# Fitting an antibody to ThiS

How does a binder grip a surface where charged side chains, exposed backbone and greasy patches lie side by side? Polar groups need partners to replace the water they lose, while hydrocarbon needs a close fit. The sulfur carrier protein ThiS, from the Terrabacteria group, poses both problems. Every structure and binding outcome here is computed, not measured.

The target: MKLTVNGEALEIEKSINVRELLVVAKADQPEYVTVQLNGEFVDHSGFDNTFVGDGDTVEFLYFMGGGAR

The starting antibody Fv, numbered sequentially along each chain: VH: EVQLVESGGGLVQPGGSLRLSCAASGYTFSKYSMNWVRQAPGKGLEWMGWIDTDSGKTIYADSVKGRFTFSLDTSKSTAYLQMNSLRAEDTAVYYCARELSLFSMDYWGQGTLVTVSS VL: DIQMTQSPSSLSASVGDRVTITCKASQNIHVLLAWYQQKPGKAPKALIYSASTLQSGVPYRFSGSGSGTDFTLTISSLQPEDFATYYCQQSISWPDTFGQGTKVEIK

Predicted structure:
Amino acid sequence: MKLTVNGEALEIEKSINVRELLVVAKADQPEYVTVQLNGEFVDHSGFDNTFVGDGDTVEFLYFMGGGAR
Amino acid sequence: EVQLVESGGGLVQPGGSLRLSCAASGYTFSKYSMNWVRQAPGKGLEWMGWIDTDSGKTIYADSVKGRFTFSLDTSKSTAYLQMNSLRAEDTAVYYCARELSLFSMDYWGQGTLVTVSS
Amino acid sequence: DIQMTQSPSSLSASVGDRVTITCKASQNIHVLLAWYQQKPGKAPKALIYSASTLQSGVPYRFSGSGSGTDFTLTISSLQPEDFATYYCQQSISWPDTFGQGTKVEIK
Repeated sequence: MKLTVNGEALEIEKSINVRELLVVAKADQPEYVTVQLNGEFVDHSGFDNTFVGDGDTVEFLYFMGGGAR
Repeated sequence: EVQLVESGGGLVQPGGSLRLSCAASGYTFSKYSMNWVRQAPGKGLEWMGWIDTDSGKTIYADSVKGRFTFSLDTSKSTAYLQMNSLRAEDTAVYYCARELSLFSMDYWGQGTLVTVSS
Repeated sequence: DIQMTQSPSSLSASVGDRVTITCKASQNIHVLLAWYQQKPGKAPKALIYSASTLQSGVPYRFSGSGSGTDFTLTISSLQPEDFATYYCQQSISWPDTFGQGTKVEIK
């Protein structure tokens, strides 16, 4: 599958969930990240059960000044 | 604790068939997919394929495609490897290995030896 | 298929030495790289997954690094029980592939 993570292309053959995507994409501070999948927020409790697919757009967002990380 | 136990290995003649079992315990079987890996004597590790323990989807390495079949008995938390048309180059220790997140193999069984010779 | 090439094929070292094993992928595998230890007559044992994450119960003298195509397993102070063959494995695509192995011998 081919998806976009923070505007960058990512190509992966195998099925991954949001928690796995955070590792593959080397997301900063995965305990504090806010994730949008196709414009919809994904709750932290859903990271292990929400899978990404071909053509998906994922954004990692940090609120409350977390941009300095 | 997580445990994988392979069984069913033995001596078989070329062209023969054999069925291996991988009995899993200590975890929810359908939540982790299963890999089959073999190791010929004195050689490295060779991935043979994968089965999704939830859906039953299978992927086979080219070296075994058409001759080997993976299956499951979810009521027994057991994966099976049916080997047909066995050749001498299939002589190996056969492992099952549980797939962890990001597709690594966190737990391996002890292996079962298959010897294919006349 | 993604080819995984380990270096060296074998090495000898003394107890207490720092040992480095490298693994090179034929194409980008991001961080989807695992390391396994295998002792003679035993099943492989998971050491590291996702390039650098230590498996539970593995001693801290083991560490992994790298991303993309070049990866390293380091044993910071070699112990007698580290005498084994080490394999890397890419997991980004089917077929999964292993490096050819690195045999570590204690002088």

Binder residues are marked heavy or light. The site spans the target's Glu11, the loop from Glu13 to Ile16, and a helix bearing Glu20, Val23 and Val24.

## Heavy Leu100Gly, light Ile92Tyr

Heavy Leu100 makes no lasting contact, while light Ile92 rests on target Ile12. In what direction, if any, would these mutations move predicted binding?

Upward, and this mutant becomes the working design. Light Tyr92 hydrogen-bonds to the backbone of target Glu11, and light Ser93 now bonds to Glu13, although heavy Phe103 leaves Ile16. The new bonds plausibly help, but heavy Gly100, still without steady contact, could contribute through loop shape.

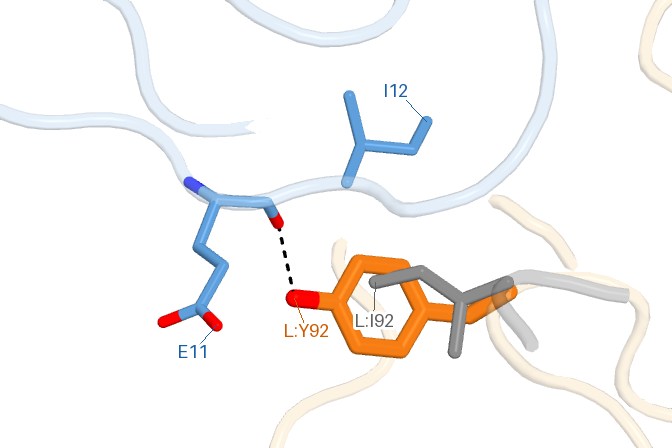
Light Ile92Tyr by target Glu11 and Ile12, with the old side chain gray, the new orange and the target blue. Each close-up shows one of several predicted models, with close polar atoms joined by dashes; the text follows the consensus of the predictions, so the two can differ.

## Light Ser50Asp and Trp94Phe

Light Ser50 grazes target Val23; light Trp94 lies against Glu13 and Lys14, its backbone bonding to Glu13. True or false: these mutations would cost predicted binding.

True, heavily; no credible complex emerges. A charge beside valine may be costly, or the smaller ring may fit poorly.

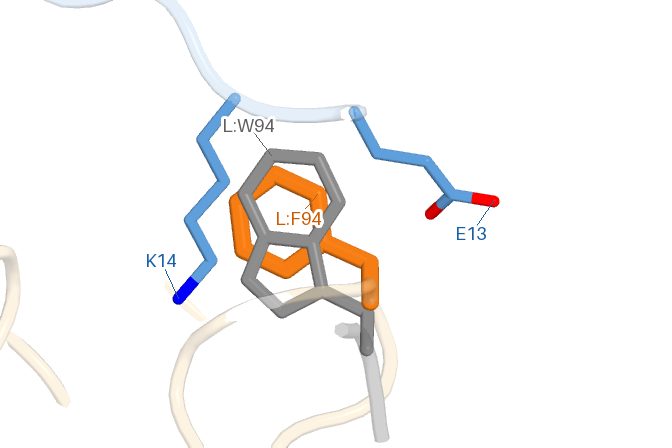
Light Trp94Phe by target Glu13 and Lys14.

## Light Leu32Asn and Ser93Ala

Light Leu32 touches target Val24, and light Ser93 hydrogen-bonds to Glu13. Is modelled binding worse or better with these mutations?

Far worse, with no reliable placement. Alanine lacks serine's hydroxyl and asparagine is a polar neighbor for valine, so either could be responsible.

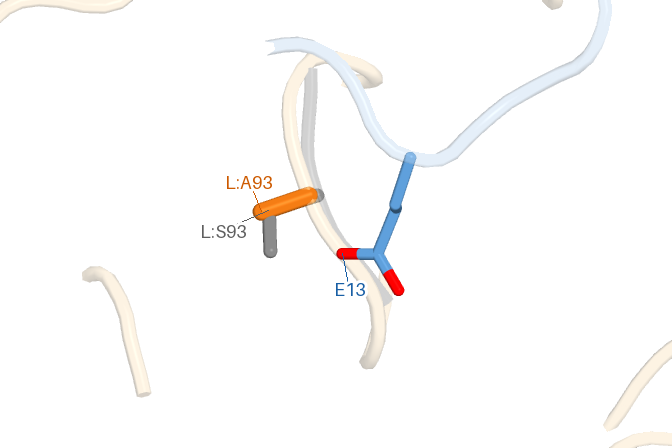
Light Ser93Ala, overlaid on the earlier pose, by target Glu13.

## Light Ser91Gly, Ser93Thr and Asp96Val

Target Lys14 bonds to light Ser91's backbone and forms a salt bridge with light Asp96; light Ser93 holds Glu13. Will the target be bound less tightly after these mutations?

Yes, much less, the prediction says, and the pose is uncertain. Valine cannot balance lysine's charge, which makes the salt bridge a likely casualty.

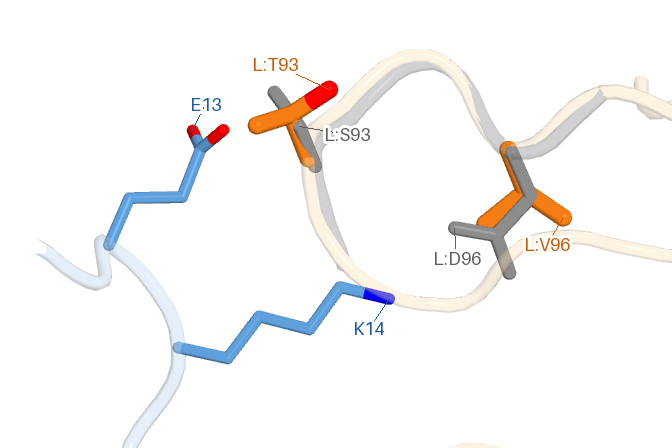
Light Ser93Thr and Asp96Val, overlaid on the earlier pose, by target Glu13 and Lys14.

## Light Leu32Pro and Ser91Asp

Light Leu32 meets target Val24, and light Ser91's backbone meets Lys14. Would you expect this mutant to bind less or more avidly than the working design?

Much less avidly by prediction, with no convincing pose. Proline may distort its loop, and aspartate may not fit despite the nearby positive charge.

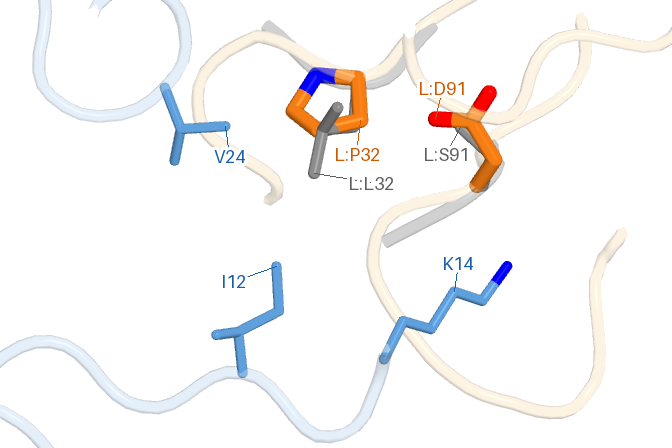
Light Leu32Pro and Ser91Asp, overlaid on the earlier pose, by target Ile12, Lys14 and Val24.

## Heavy Leu102Thr, light Leu32Tyr

Both leucines face the target helix, heavy Leu102 at Glu20 and Val23, light Leu32 at Val24. Which way, if any, does computed binding move?

Sharply downward, leaving no dependable pose. Threonine may cover too little of the helix, while tyrosine may crowd it.

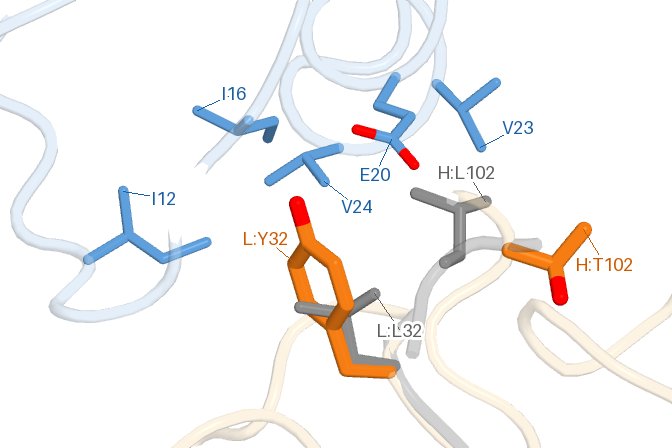
Heavy Leu102Thr and light Leu32Tyr, overlaid on the earlier pose, by target Glu20, Val23 and Val24.

## Light Val31Ser and Asp96Phe

Light Val31 touches target Val23, and light Asp96 pairs with Lys14. True or false: these mutations would weaken predicted binding.

True, greatly, and the complex is unresolved. Lys14 again loses its countercharge, a plausible cause, though serine also offers Val23 less hydrocarbon.

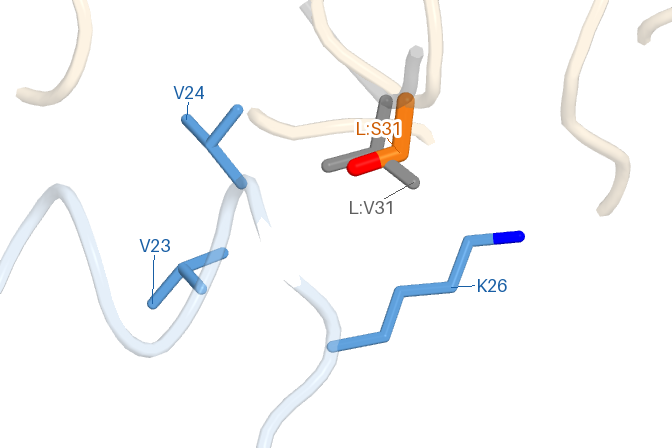
Light Val31Ser, overlaid on the earlier pose, by target Val23, Val24 and Lys26.

## Heavy Phe103Trp, light Trp94Tyr

Heavy Phe103 lies against target Lys14 and Ser15, light Trp94 against Glu13 and Lys14. Is predicted binding worse or better with these rings replaced?

Neither; it is about the same, and the working design stays. Heavy Trp103 touches Lys14 and Ile16, light Tyr94 keeps tryptophan's contacts, and light Val31 reaches Lys26. Apparently these rings can also shelter lysine's hydrocarbon stem.

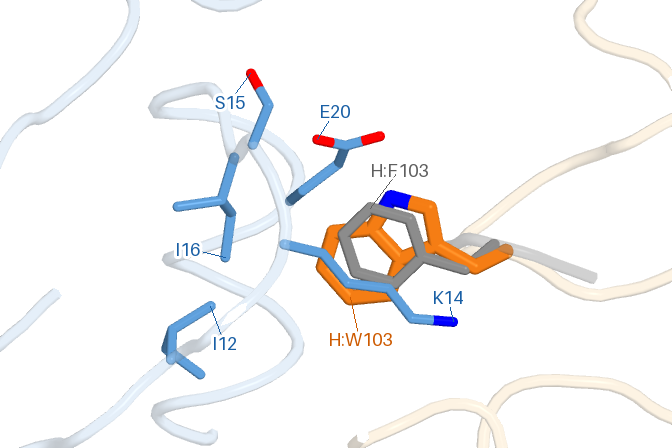
Heavy Phe103Trp by target Lys14, Ser15 and Ile16.

## Heavy Leu102Arg, light Ser93Trp

Heavy Leu102 covers target Glu20 and Val23, while light Ser93 bonds to Glu13. Will the modelled grip be looser after these mutations?

Yes, far looser, with no trustworthy pose. Arginine might pair with Glu20 in principle, but both replacements may be too bulky.

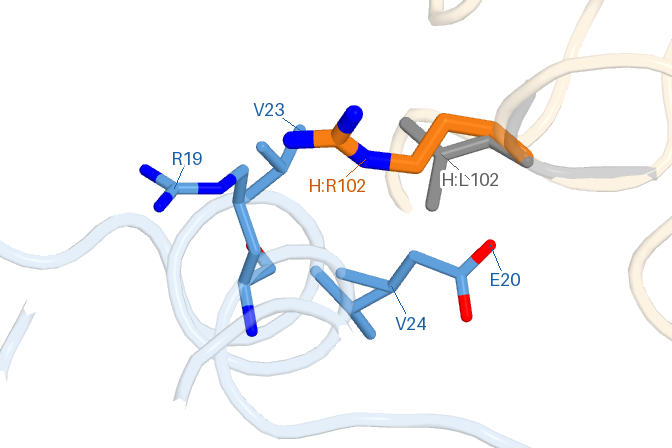
Heavy Leu102Arg, overlaid on the earlier pose, by target Arg19, Glu20 and Val23.

## Light Val31Leu, Trp94Tyr and Asp96Ser

Light Val31 contacts target Val23, light Trp94 contacts Glu13 and Lys14, and light Asp96 pairs with Lys14. Can you tell whether this mutant binds less or more avidly?

Far less avidly in the model, which cannot place it securely. Light Tyr94 is tolerated alongside heavy Trp103, so suspicion falls on the missing charge or the larger light Leu31.

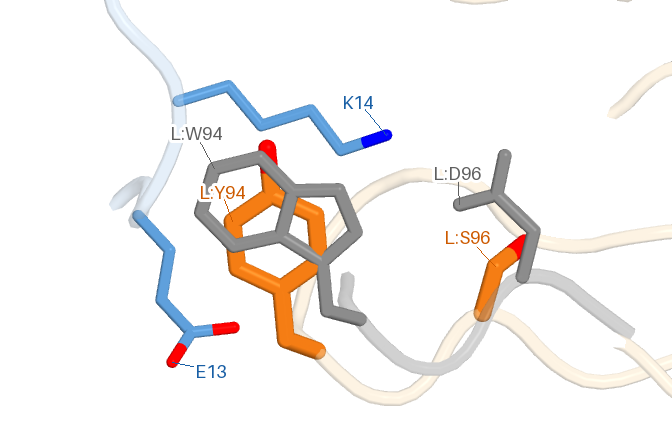
Light Trp94Tyr and Asp96Ser by target Glu13 and Lys14.

## Heavy Leu102Ile, light Leu32Asn

Heavy Leu102 sits on target Glu20 and Val23, light Leu32 on Val24. In what direction, if any, would these mutations shift predicted binding?

Steeply downward, without a credible pose. Light Asn32 is a repeat suspect, although isoleucine's branch near the backbone could also spoil the fit.

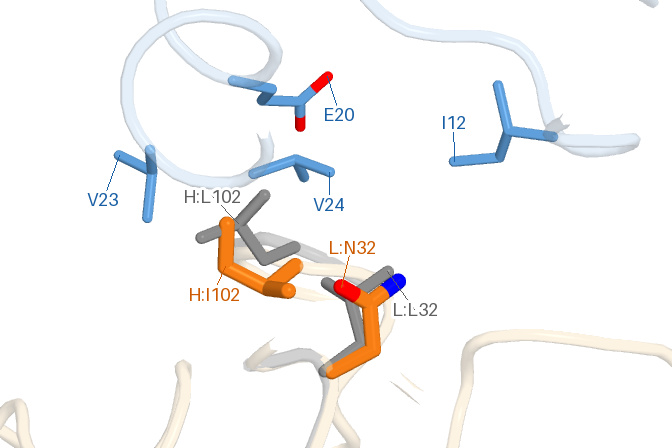
Heavy Leu102Ile and light Leu32Asn, overlaid on the earlier pose, by target Glu20, Val23 and Val24.

## Heavy Leu102Tyr and Phe103Glu, light Trp94Val

Heavy Leu102 touches target Glu20 and Val23, while heavy Phe103 and light Trp94 both touch Lys14. True or false: computed binding would suffer.

True, severely, and no firm pose remains. Glutamate's charge seemingly cannot make up for removing two rings and enlarging the leucine.

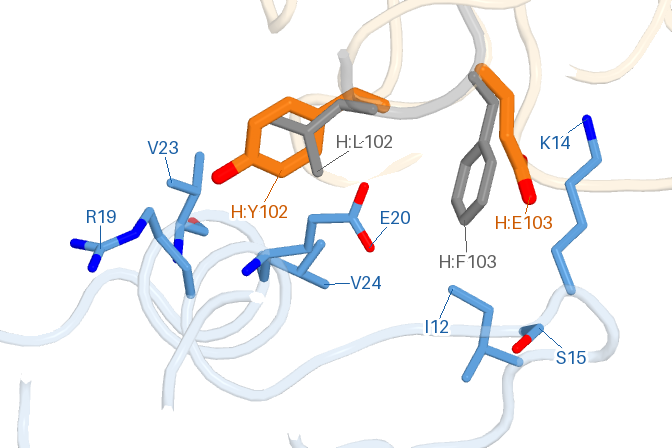
Heavy Leu102Tyr and Phe103Glu, overlaid on the earlier pose, by target Lys14, Glu20 and Val23.

## Heavy Phe103Gln, light Val31Tyr and Leu32Met

Heavy Phe103 meets target Lys14 and Ser15; light Val31 and Leu32 meet Val23 and Val24, respectively. Is predicted binding worse or better?

Much worse, with the placement in doubt. Losing the ring over Lys14 may matter, as may crowding at the helix.

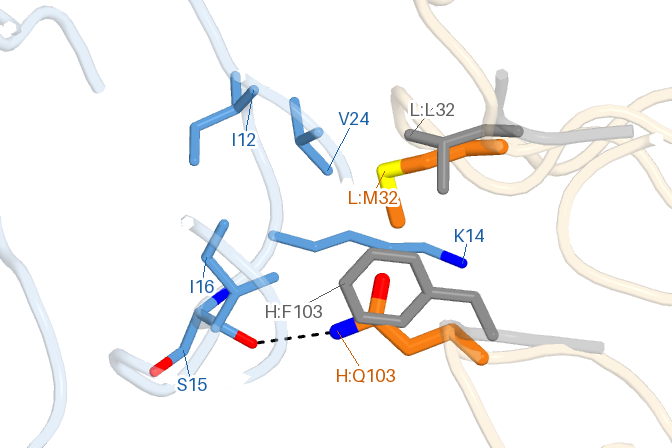
Heavy Phe103Gln and light Leu32Met by target Lys14, Ser15 and Val24.

## Heavy Phe103Tyr, light His30Tyr

Heavy Phe103 rests on target Lys14 and Ser15, light His30 on Val24. Will the target be held less tightly after these mutations?

No, more tightly by prediction, and this becomes the working design. Heavy Tyr103 keeps the ring's contacts and adds a hydrogen bond to Ser15's backbone. Light Tyr30 spans Leu10 and Val24, and heavy Leu102 also reaches Val24. Either the added bond or the broader packing could explain the gain.

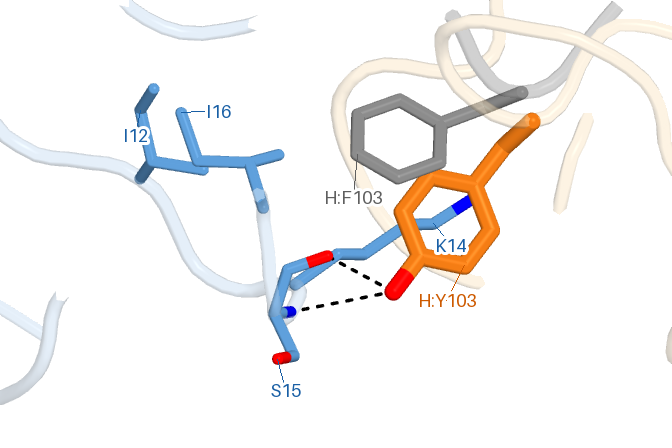
Heavy Phe103Tyr by target Lys14, Ser15 and Ile16.

## Heavy Asp106Glu, light Tyr30Asn and Ser91Gly

Heavy Asp106 has no stable contact, light Tyr30 covers target Leu10 and Val24, and light Ser91's backbone bonds to Lys14. Does this mutant bind less or more avidly?

More avidly, the model predicts, so all three mutations carry forward. Light Asn30 gives up Leu10 but touches Val24 and hydrogen-bonds to its backbone. Light Gly91 keeps the Lys14 bond, which needs no side chain, and heavy Glu106 makes no steady contact. Light Val31, Leu32 and Tyr92 lose their packing against Val23, Val24 and Ile12, respectively. The new bond may outweigh those losses, but the contacts alone cannot settle it.

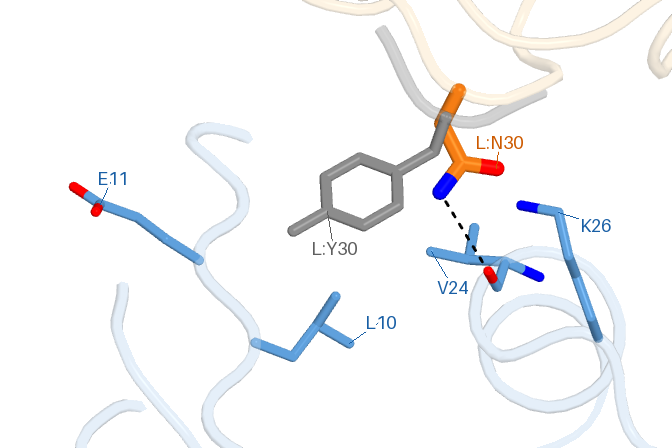
Light Tyr30Asn by target Leu10 and Val24.

## Heavy Ser101Tyr, light Gly91Asp

Heavy Ser101 brushes target Glu20, and light Gly91 bonds to Lys14. Where, if anywhere, do these mutations move predicted binding?

Far downward, with no reliable complex. Light Asp91 again accompanies a loss, perhaps because it crowds or repels light Asp96, though the tyrosine could also clash.

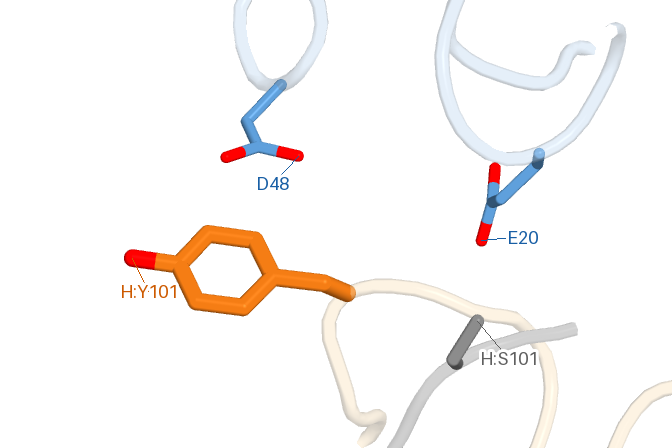
Heavy Ser101Tyr, overlaid on the earlier pose, by target Glu20 and Asp48.

## What ThiS asks of a binder

The best design carries heavy Leu100Gly, Phe103Tyr and Asp106Glu with light His30Asn, Ser91Gly and Ile92Tyr. It is predicted to bind far better than the start, with a confidently modelled interface.

Its sequence: VH: EVQLVESGGGLVQPGGSLRLSCAASGYTFSKYSMNWVRQAPGKGLEWMGWIDTDSGKTIYADSVKGRFTFSLDTSKSTAYLQMNSLRAEDTAVYYCAREGSLYSMEYWGQGTLVTVSS VL: DIQMTQSPSSLSASVGDRVTITCKASQNINVLLAWYQQKPGKAPKALIYSASTLQSGVPYRFSGSGSGTDFTLTISSLQPEDFATYYCQQGYSWPDTFGQGTKVEIK

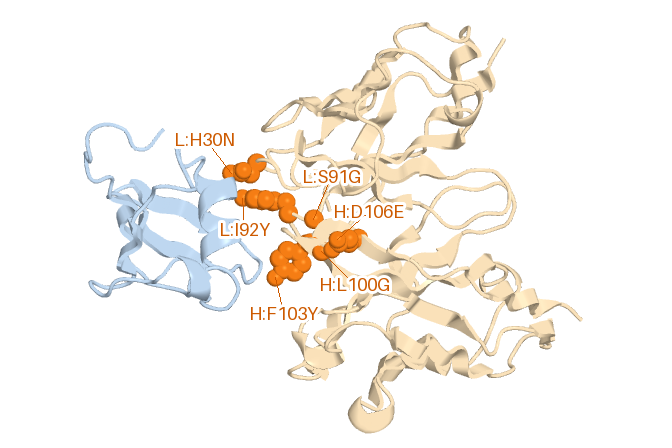
The final complex, with the target pale blue, the binder pale orange and side chains changed from the start as orange spheres.

Around target Lys14, the predictions favor a negative charge at light 96, a small residue at light 91, and aromatic rings at heavy 103 and light 94. They favor hydrogen bonds to exposed target backbone, from heavy Tyr103 to Ser15, light Tyr92 to Glu11 and light Asn30 to Val24, along with light Ser93's bond to Glu13. Against the helix, they favor leucine at heavy 102.

They disfavor mutants that remove light Asp96, put aspartate at light 91, strip the ring from heavy 103 or light 94, or replace heavy Leu102 or light Val31, Leu32 or Ser93. Because every mutant combines mutations, each of these preferences remains an inference.